# Substitutions in a minibinder against a Spirosoma acyl carrier protein

A lone tryptophan, flanked by glutamates on a helix, marked the binding site on the target, an acyl carrier protein from Spirosoma. All structures and outcomes here were computed, and none was checked by experiment.

Target sequence: MQTVYTHLRYFLTRTFTLKSADIAPGEQLQRDLGLNEWEFLEVVVYLETLFGLTLPDDTLVPVLTVEQLCSLIVSHKPGGIVPLPLMNSRVAA

Starting binder, 89 residues: SLSPEEEAEDARIIRETMKAIDALIEAHEKGESDEKLIKLIIRVVRLAARSPRLKAKAAEVIAELKEASREGKSMGDRVEVVIDVLIFN

Structure prediction before any mutation:
């Protein structure tokens, strides 16, 4: 979770006119951060390429938040049976 | 320089990309909604981005789709971008 979130925030601030302070886990990428569908596509392609994975098409819904996209990436990472629900739990807790 | 395994996977991905392009063209010809066409374009680009042979073209499609959106281009123009870049260039 934390590594994916860090990469996503970095990409958003570097690629779009977004301030780091405006990027919060509960913000919807499209409605709240103002990404159109093609900018959203660019974000998804960036993450899929970086982490070497492919998300199911039906998970890519317009209402995805920052944290939901990160969670999708985490759950689909190669080598992905990770005992680290603990890491996400520690961050969430 | 791809290994034989990587070349076989790339060929598979390219075949899936071409099938997705065919579906996009068919949906556009049938007059499907903009929402459906956008989803199909997203599928095509994401598939192309996985192919070492097509990934640079996938990035070009994204850039042109963003430009077309800024210029207020039609959905038909956006479908043409996908076809022109991935099929003809």

In the starting model, binder Ile38, Ile41 and Leu65 gathered around target Trp38, while binder Ile42, Val45, Ala49 and Ile62 covered the hydrophobic patch at target Leu41 and Val45. Binder Arg43, Arg46, Lys66 and Arg78 paired with the surrounding acidic side chains. Each candidate was made from, and compared with, the best design so far, called the parent. Substitutions always refer to the binder.

## Lys66Val

When Lys66Val was introduced into the parent, predicted binding was greatly weakened. On helix 3, the lysine had lain against target Trp38 and Glu39 and formed a salt bridge with Glu42. Valine kept the packing but lost the bridge, and binder Ala49 left target Val45. The charge pair probably mattered most.

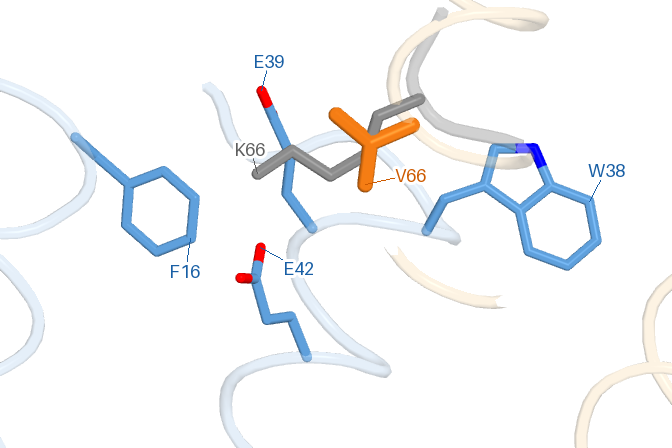
Lys66Val near target Trp38, Glu39 and Glu42, with the old side chain gray, the new one orange and target residues blue. Here and below, any dashes link polar atoms that lie close in one sampled model; the text counts only contacts that most of the models share.

## Arg43Tyr

Arg43Tyr appeared to leave predicted affinity lower. The helix 2 arginine had formed a salt bridge with target Asp57, which tyrosine only grazed, and the bridge from binder Arg78 to target Glu37 also disappeared. A neutral ring was presumably a poor partner for the aspartate.

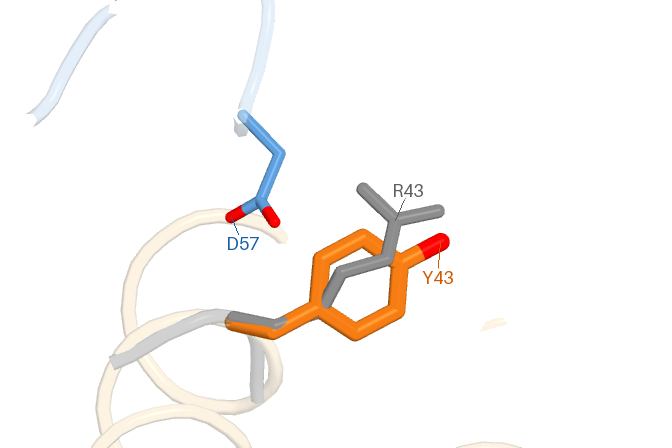
Arg43Tyr beside target Asp57.

## Arg46Gln/Leu65Lys

Candidate Arg46Gln/Leu65Lys gave a large predicted affinity loss. From helix 2, Arg46 had packed against target Leu41 and Leu60, formed salt bridges with Glu48 and Asp57, and hydrogen-bonded to the Leu55 backbone. Leu65, on helix 3, had touched target Trp38. The candidate could not be placed reliably on the target, so its contacts were unknown, and either substitution could have been responsible.

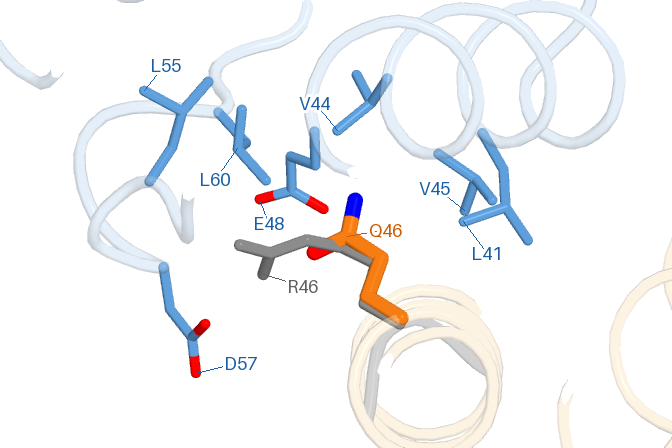
Arg46Gln, with the candidate laid onto the earlier design's pose, near target Leu41, Glu48, Leu55, Asp57 and Leu60.

## Ile42Ser

With Ile42Ser introduced, modelled binding improved, and this candidate became the parent. The small, polar serine on helix 2 touched target Leu41, as isoleucine had. Elsewhere, binder Ser69 gained a hydrogen bond to target Trp38, while binder Ala49 lost contact with target Val45. Reduced bulk may have let the helices settle differently, although the local contact did not explain the gain.

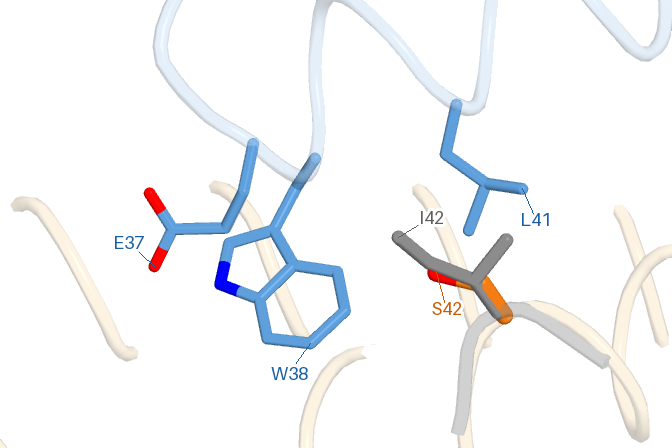
Ile42Ser near target Glu37, Trp38 and Leu41.

## Arg46Ala/Ser69Ala

Arg46Ala/Ser69Ala seemed to leave expected affinity far lower. The alanines removed both the charged group that had joined target Glu48 and Asp57 and the helix 3 hydroxyl that had bonded to target Trp38. No dependable binding arrangement emerged, and the two effects could not be separated.

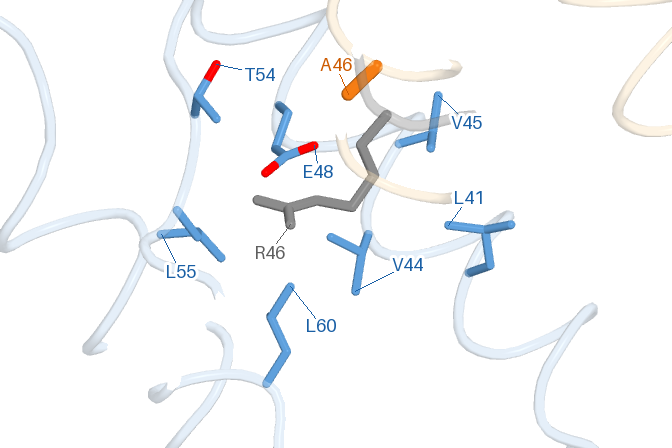
Arg46Ala near target Leu41, Glu48, Leu55 and Leu60.

## Ser42Asn/Arg50Tyr

Ser42Asn/Arg50Tyr produced a large loss in predicted affinity. Asparagine preserved the contact with target Leu41. On helix 2, Arg50 had only brushed target Thr54, whereas tyrosine lay against target Gly52 and hydrogen-bonded to the backbone of Glu48 and Leu53. Binder Ile62 meanwhile lost target Val45, suggesting that the new bonds came at the expense of existing packing.

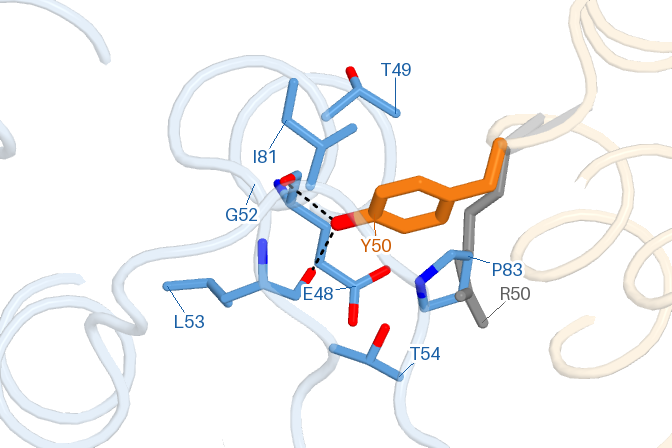
Arg50Tyr, with the old binder laid onto the new pose, near target Glu48, Gly52, Leu53 and Thr54.

## Ile62Glu

When Ile62Glu entered the parent, computed binding weakened sharply. The helix 3 isoleucine had rested on target Leu41, Glu42 and Val45. Glutamate still reached target Val45 but placed a negative charge close to Glu42, and the bond from binder Ser69 to target Trp38 was lost. Repulsion and poorer hydrophobic fit were the likely causes.

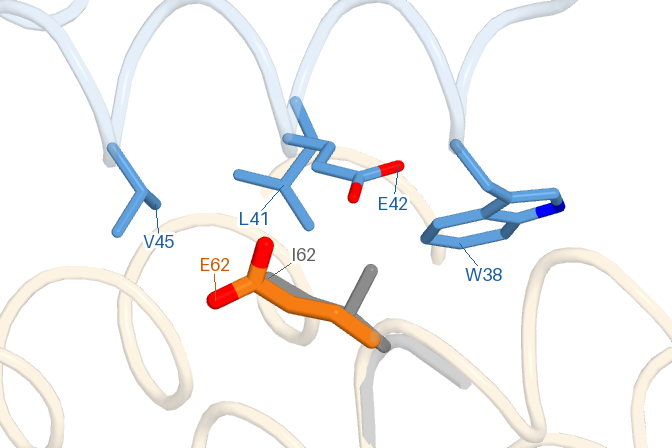
Ile62Glu near target Trp38, Leu41, Glu42 and Val45.

## Val45Thr/Arg50Leu

Val45Thr/Arg50Leu appeared to lower predicted affinity. Both helix 2 positions kept their contacts, with threonine against target Leu41 and leucine just reaching Thr54, but binder Ser69 no longer bonded to target Trp38. A hydroxyl beside a hydrophobic patch, or less positive charge near an acidic surface, could have contributed.

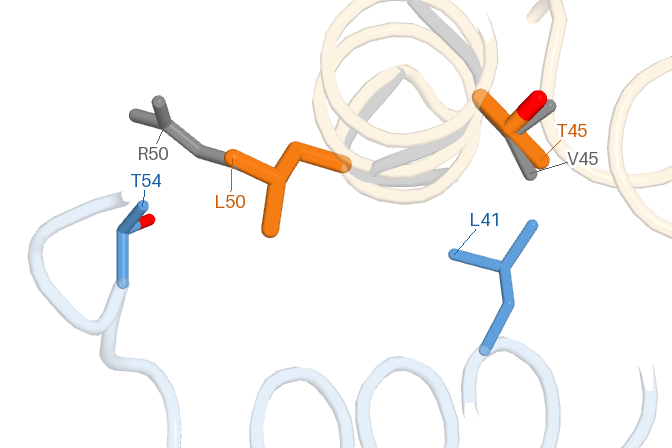
Val45Thr/Arg50Leu, with the old binder laid onto the new pose, near target Leu41 and Thr54.

## Arg78Tyr/Ile87Val

Arg78Tyr/Ile87Val yielded a predicted affinity gain, and both helix 4 substitutions were carried forward with Ile42Ser. Tyrosine kept the arginine's packing against target Trp38 but gave up its salt bridge to Glu37. Position 87 made no persistent target contact before or after. Binder Ile62 also lost target Leu41, and binder Ser69 its bond to Trp38. The contacts therefore did not account for the gain, and neither substitution could be credited alone.

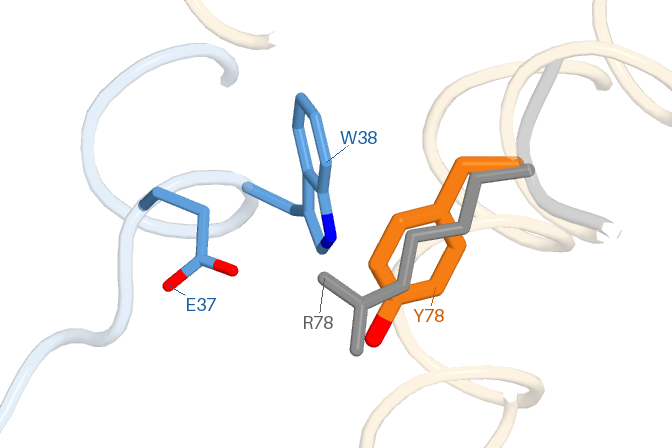
Arg78Tyr, with the old binder laid onto the new pose, beside target Glu37 and Trp38.

## Val45Ala/Arg46Lys

Introducing Val45Ala/Arg46Lys into the new parent weakened predicted binding. Alanine still touched target Leu41, which binder Ser42 and Ile62 now also reached, and lysine reproduced the arginine's salt bridges and backbone hydrogen bond. These contacts offered no clear explanation. Alanine may have buried less surface, or lysine's amine may have fitted less well than arginine's broad guanidinium group.

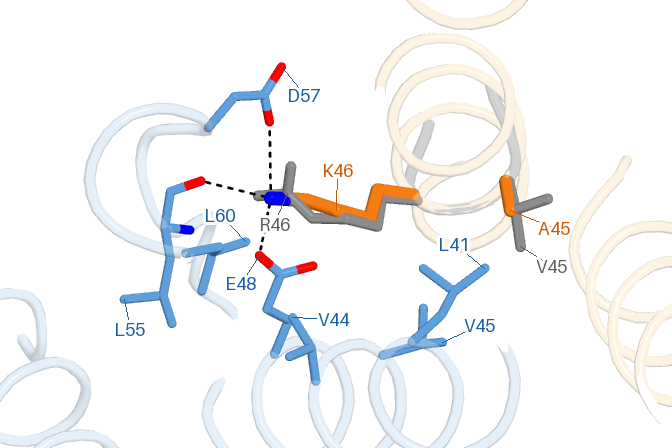
Val45Ala/Arg46Lys near target Leu41, Glu48, Leu55, Asp57 and Leu60.

## Tyr78Phe

Tyr78Phe seemed to leave modelled affinity about where it was, and the parent was retained. Either ring lay against target Trp38, which suggested that the tyrosine hydroxyl added little.

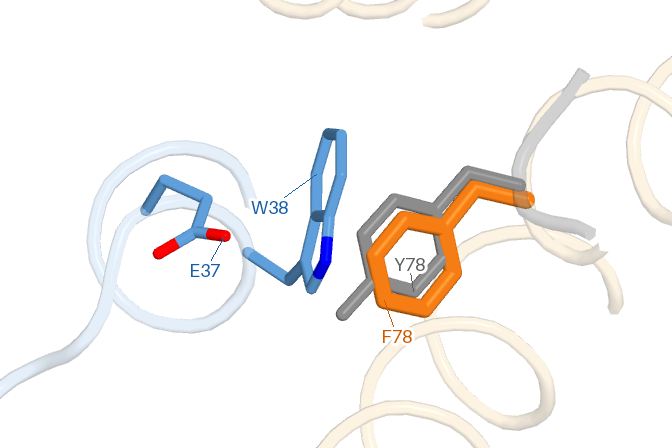
Tyr78Phe beside target Glu37 and Trp38.

## Ile62Tyr

Ile62Tyr brought a large predicted affinity loss. Tyrosine retained the isoleucine's contact with target Glu42 but lost target Val45. Together with the glutamate result, this implied that the position suited a compact, nonpolar side chain.

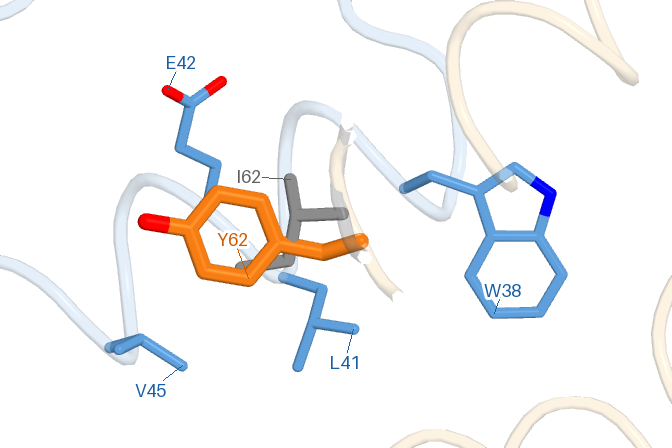
Ile62Tyr near target Trp38, Leu41, Glu42 and Val45.

## Arg46Phe

When Arg46Phe was introduced, expected binding was much weaker. The ring packed against target Leu41, Val44, Val45 and Leu60, but the salt bridges to Glu48 and Asp57 and the bond to the Leu55 backbone vanished. Broader hydrophobic contact apparently could not replace these polar interactions.

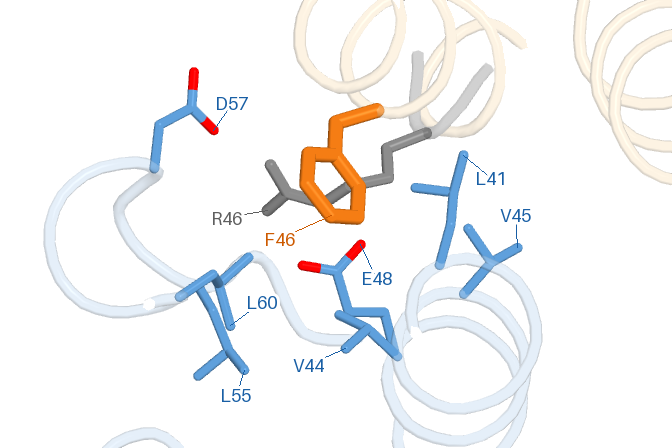
Arg46Phe among target Leu41, Val44, Val45, Glu48, Asp57 and Leu60.

## Tyr78Lys

Tyr78Lys appeared to leave predicted affinity essentially unchanged, so tyrosine was kept. Lysine also lay against target Trp38, and binder Ser69 regained its hydrogen bond to that residue. An aromatic ring thus seemed unnecessary here, perhaps because lysine's methylene chain supplied enough nonpolar surface.

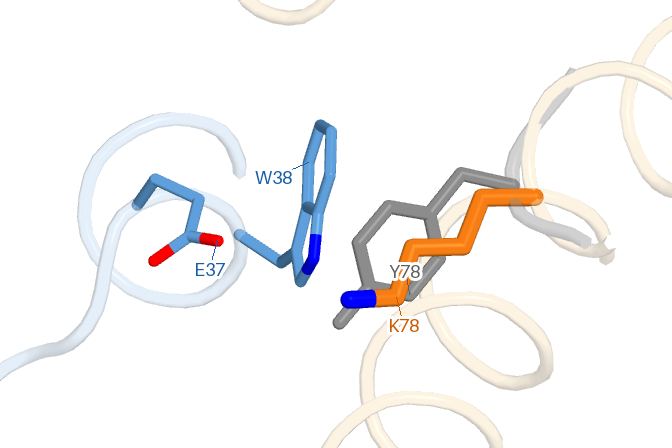
Tyr78Lys beside target Glu37 and Trp38.

## Arg70Tyr

Arg70Tyr gave approximate parity in predicted affinity and was not adopted. The helix 3 arginine had made no lasting target contact, whereas tyrosine packed against target Glu39 and hydrogen-bonded to it. The new bond may have merely offset the cost of displacing water from the carboxylate.

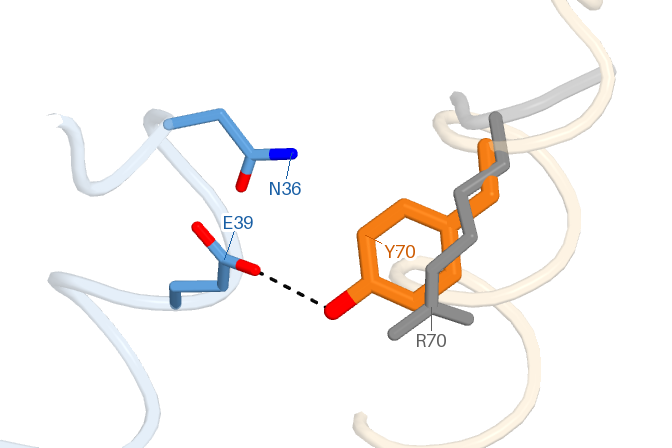
Arg70Tyr near target Asn36 and Glu39.

## Arg46Ala

With Arg46Ala alone in the parent, computed binding was severely weakened. Alanine lost the arginine's salt bridges, backbone bond and leucine packing, and only skimmed target Val45 and Glu48. Renewed contact between binder Ser42 and target Leu41 did not compensate. This supported the inference that position 46 needed both reach and positive charge.

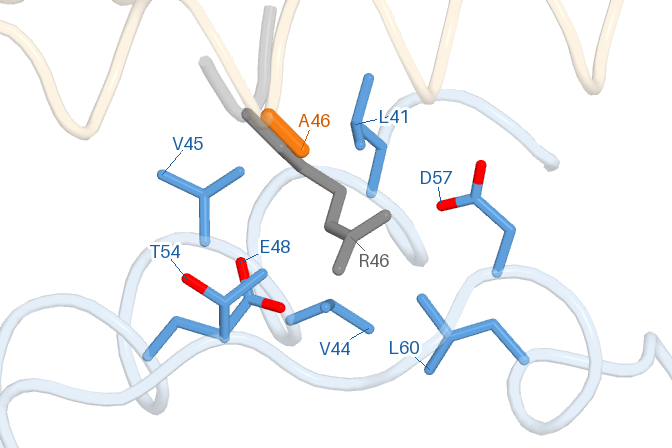
Arg46Ala near target Leu41, Val45, Glu48, Asp57 and Leu60.

## The best design and what the target favored

The best design was Ile42Ser/Arg78Tyr/Ile87Val. Its interface was modelled with confidence, and its predicted binding was far better than that of the starting binder.

Final sequence: SLSPEEEAEDARIIRETMKAIDALIEAHEKGESDEKLIKLISRVVRLAARSPRLKAKAAEVIAELKEASREGKSMGDYVEVVIDVLVFN

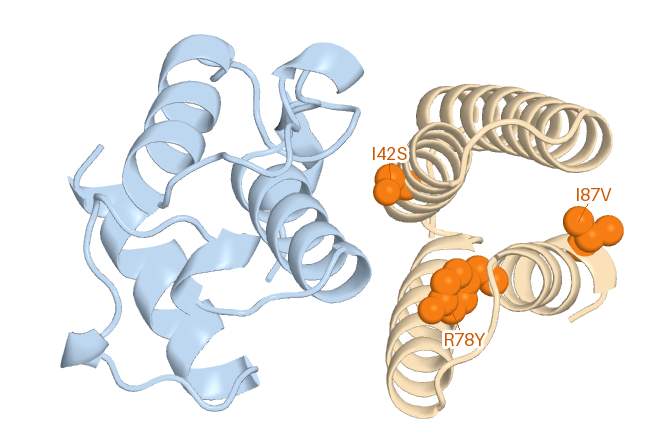
The final complex, with the target pale blue, the binder pale orange and the Ile42Ser/Arg78Tyr/Ile87Val side chains as orange spheres.

The predictions favored a nonpolar center bordered by positive charges matched to the target's acids. The best-supported requirement was binder Arg46, which reached target Glu48, Asp57 and the Leu55 backbone; every candidate that replaced it fared worse. Binder Lys66 opposite target Glu42 and binder Arg43 opposite target Asp57 were also preferred to the neutral residues tried.

In the center, the models favored a compact hydrophobic residue, isoleucine, at binder position 62 against target Val45. Binder Val45 covered target Leu41, and binder Ile38, Ile41 and Leu65 surrounded target Trp38, although none of these was varied alone. Serine was preferred to isoleucine at binder position 42, while position 78 accepted tyrosine, phenylalanine or lysine against the tryptophan.

The predictions argued against removing the charges at binder positions 43, 46 and 66, placing an acid or a bulky ring at position 62, and counting on extra peripheral hydrogen bonds to improve binding.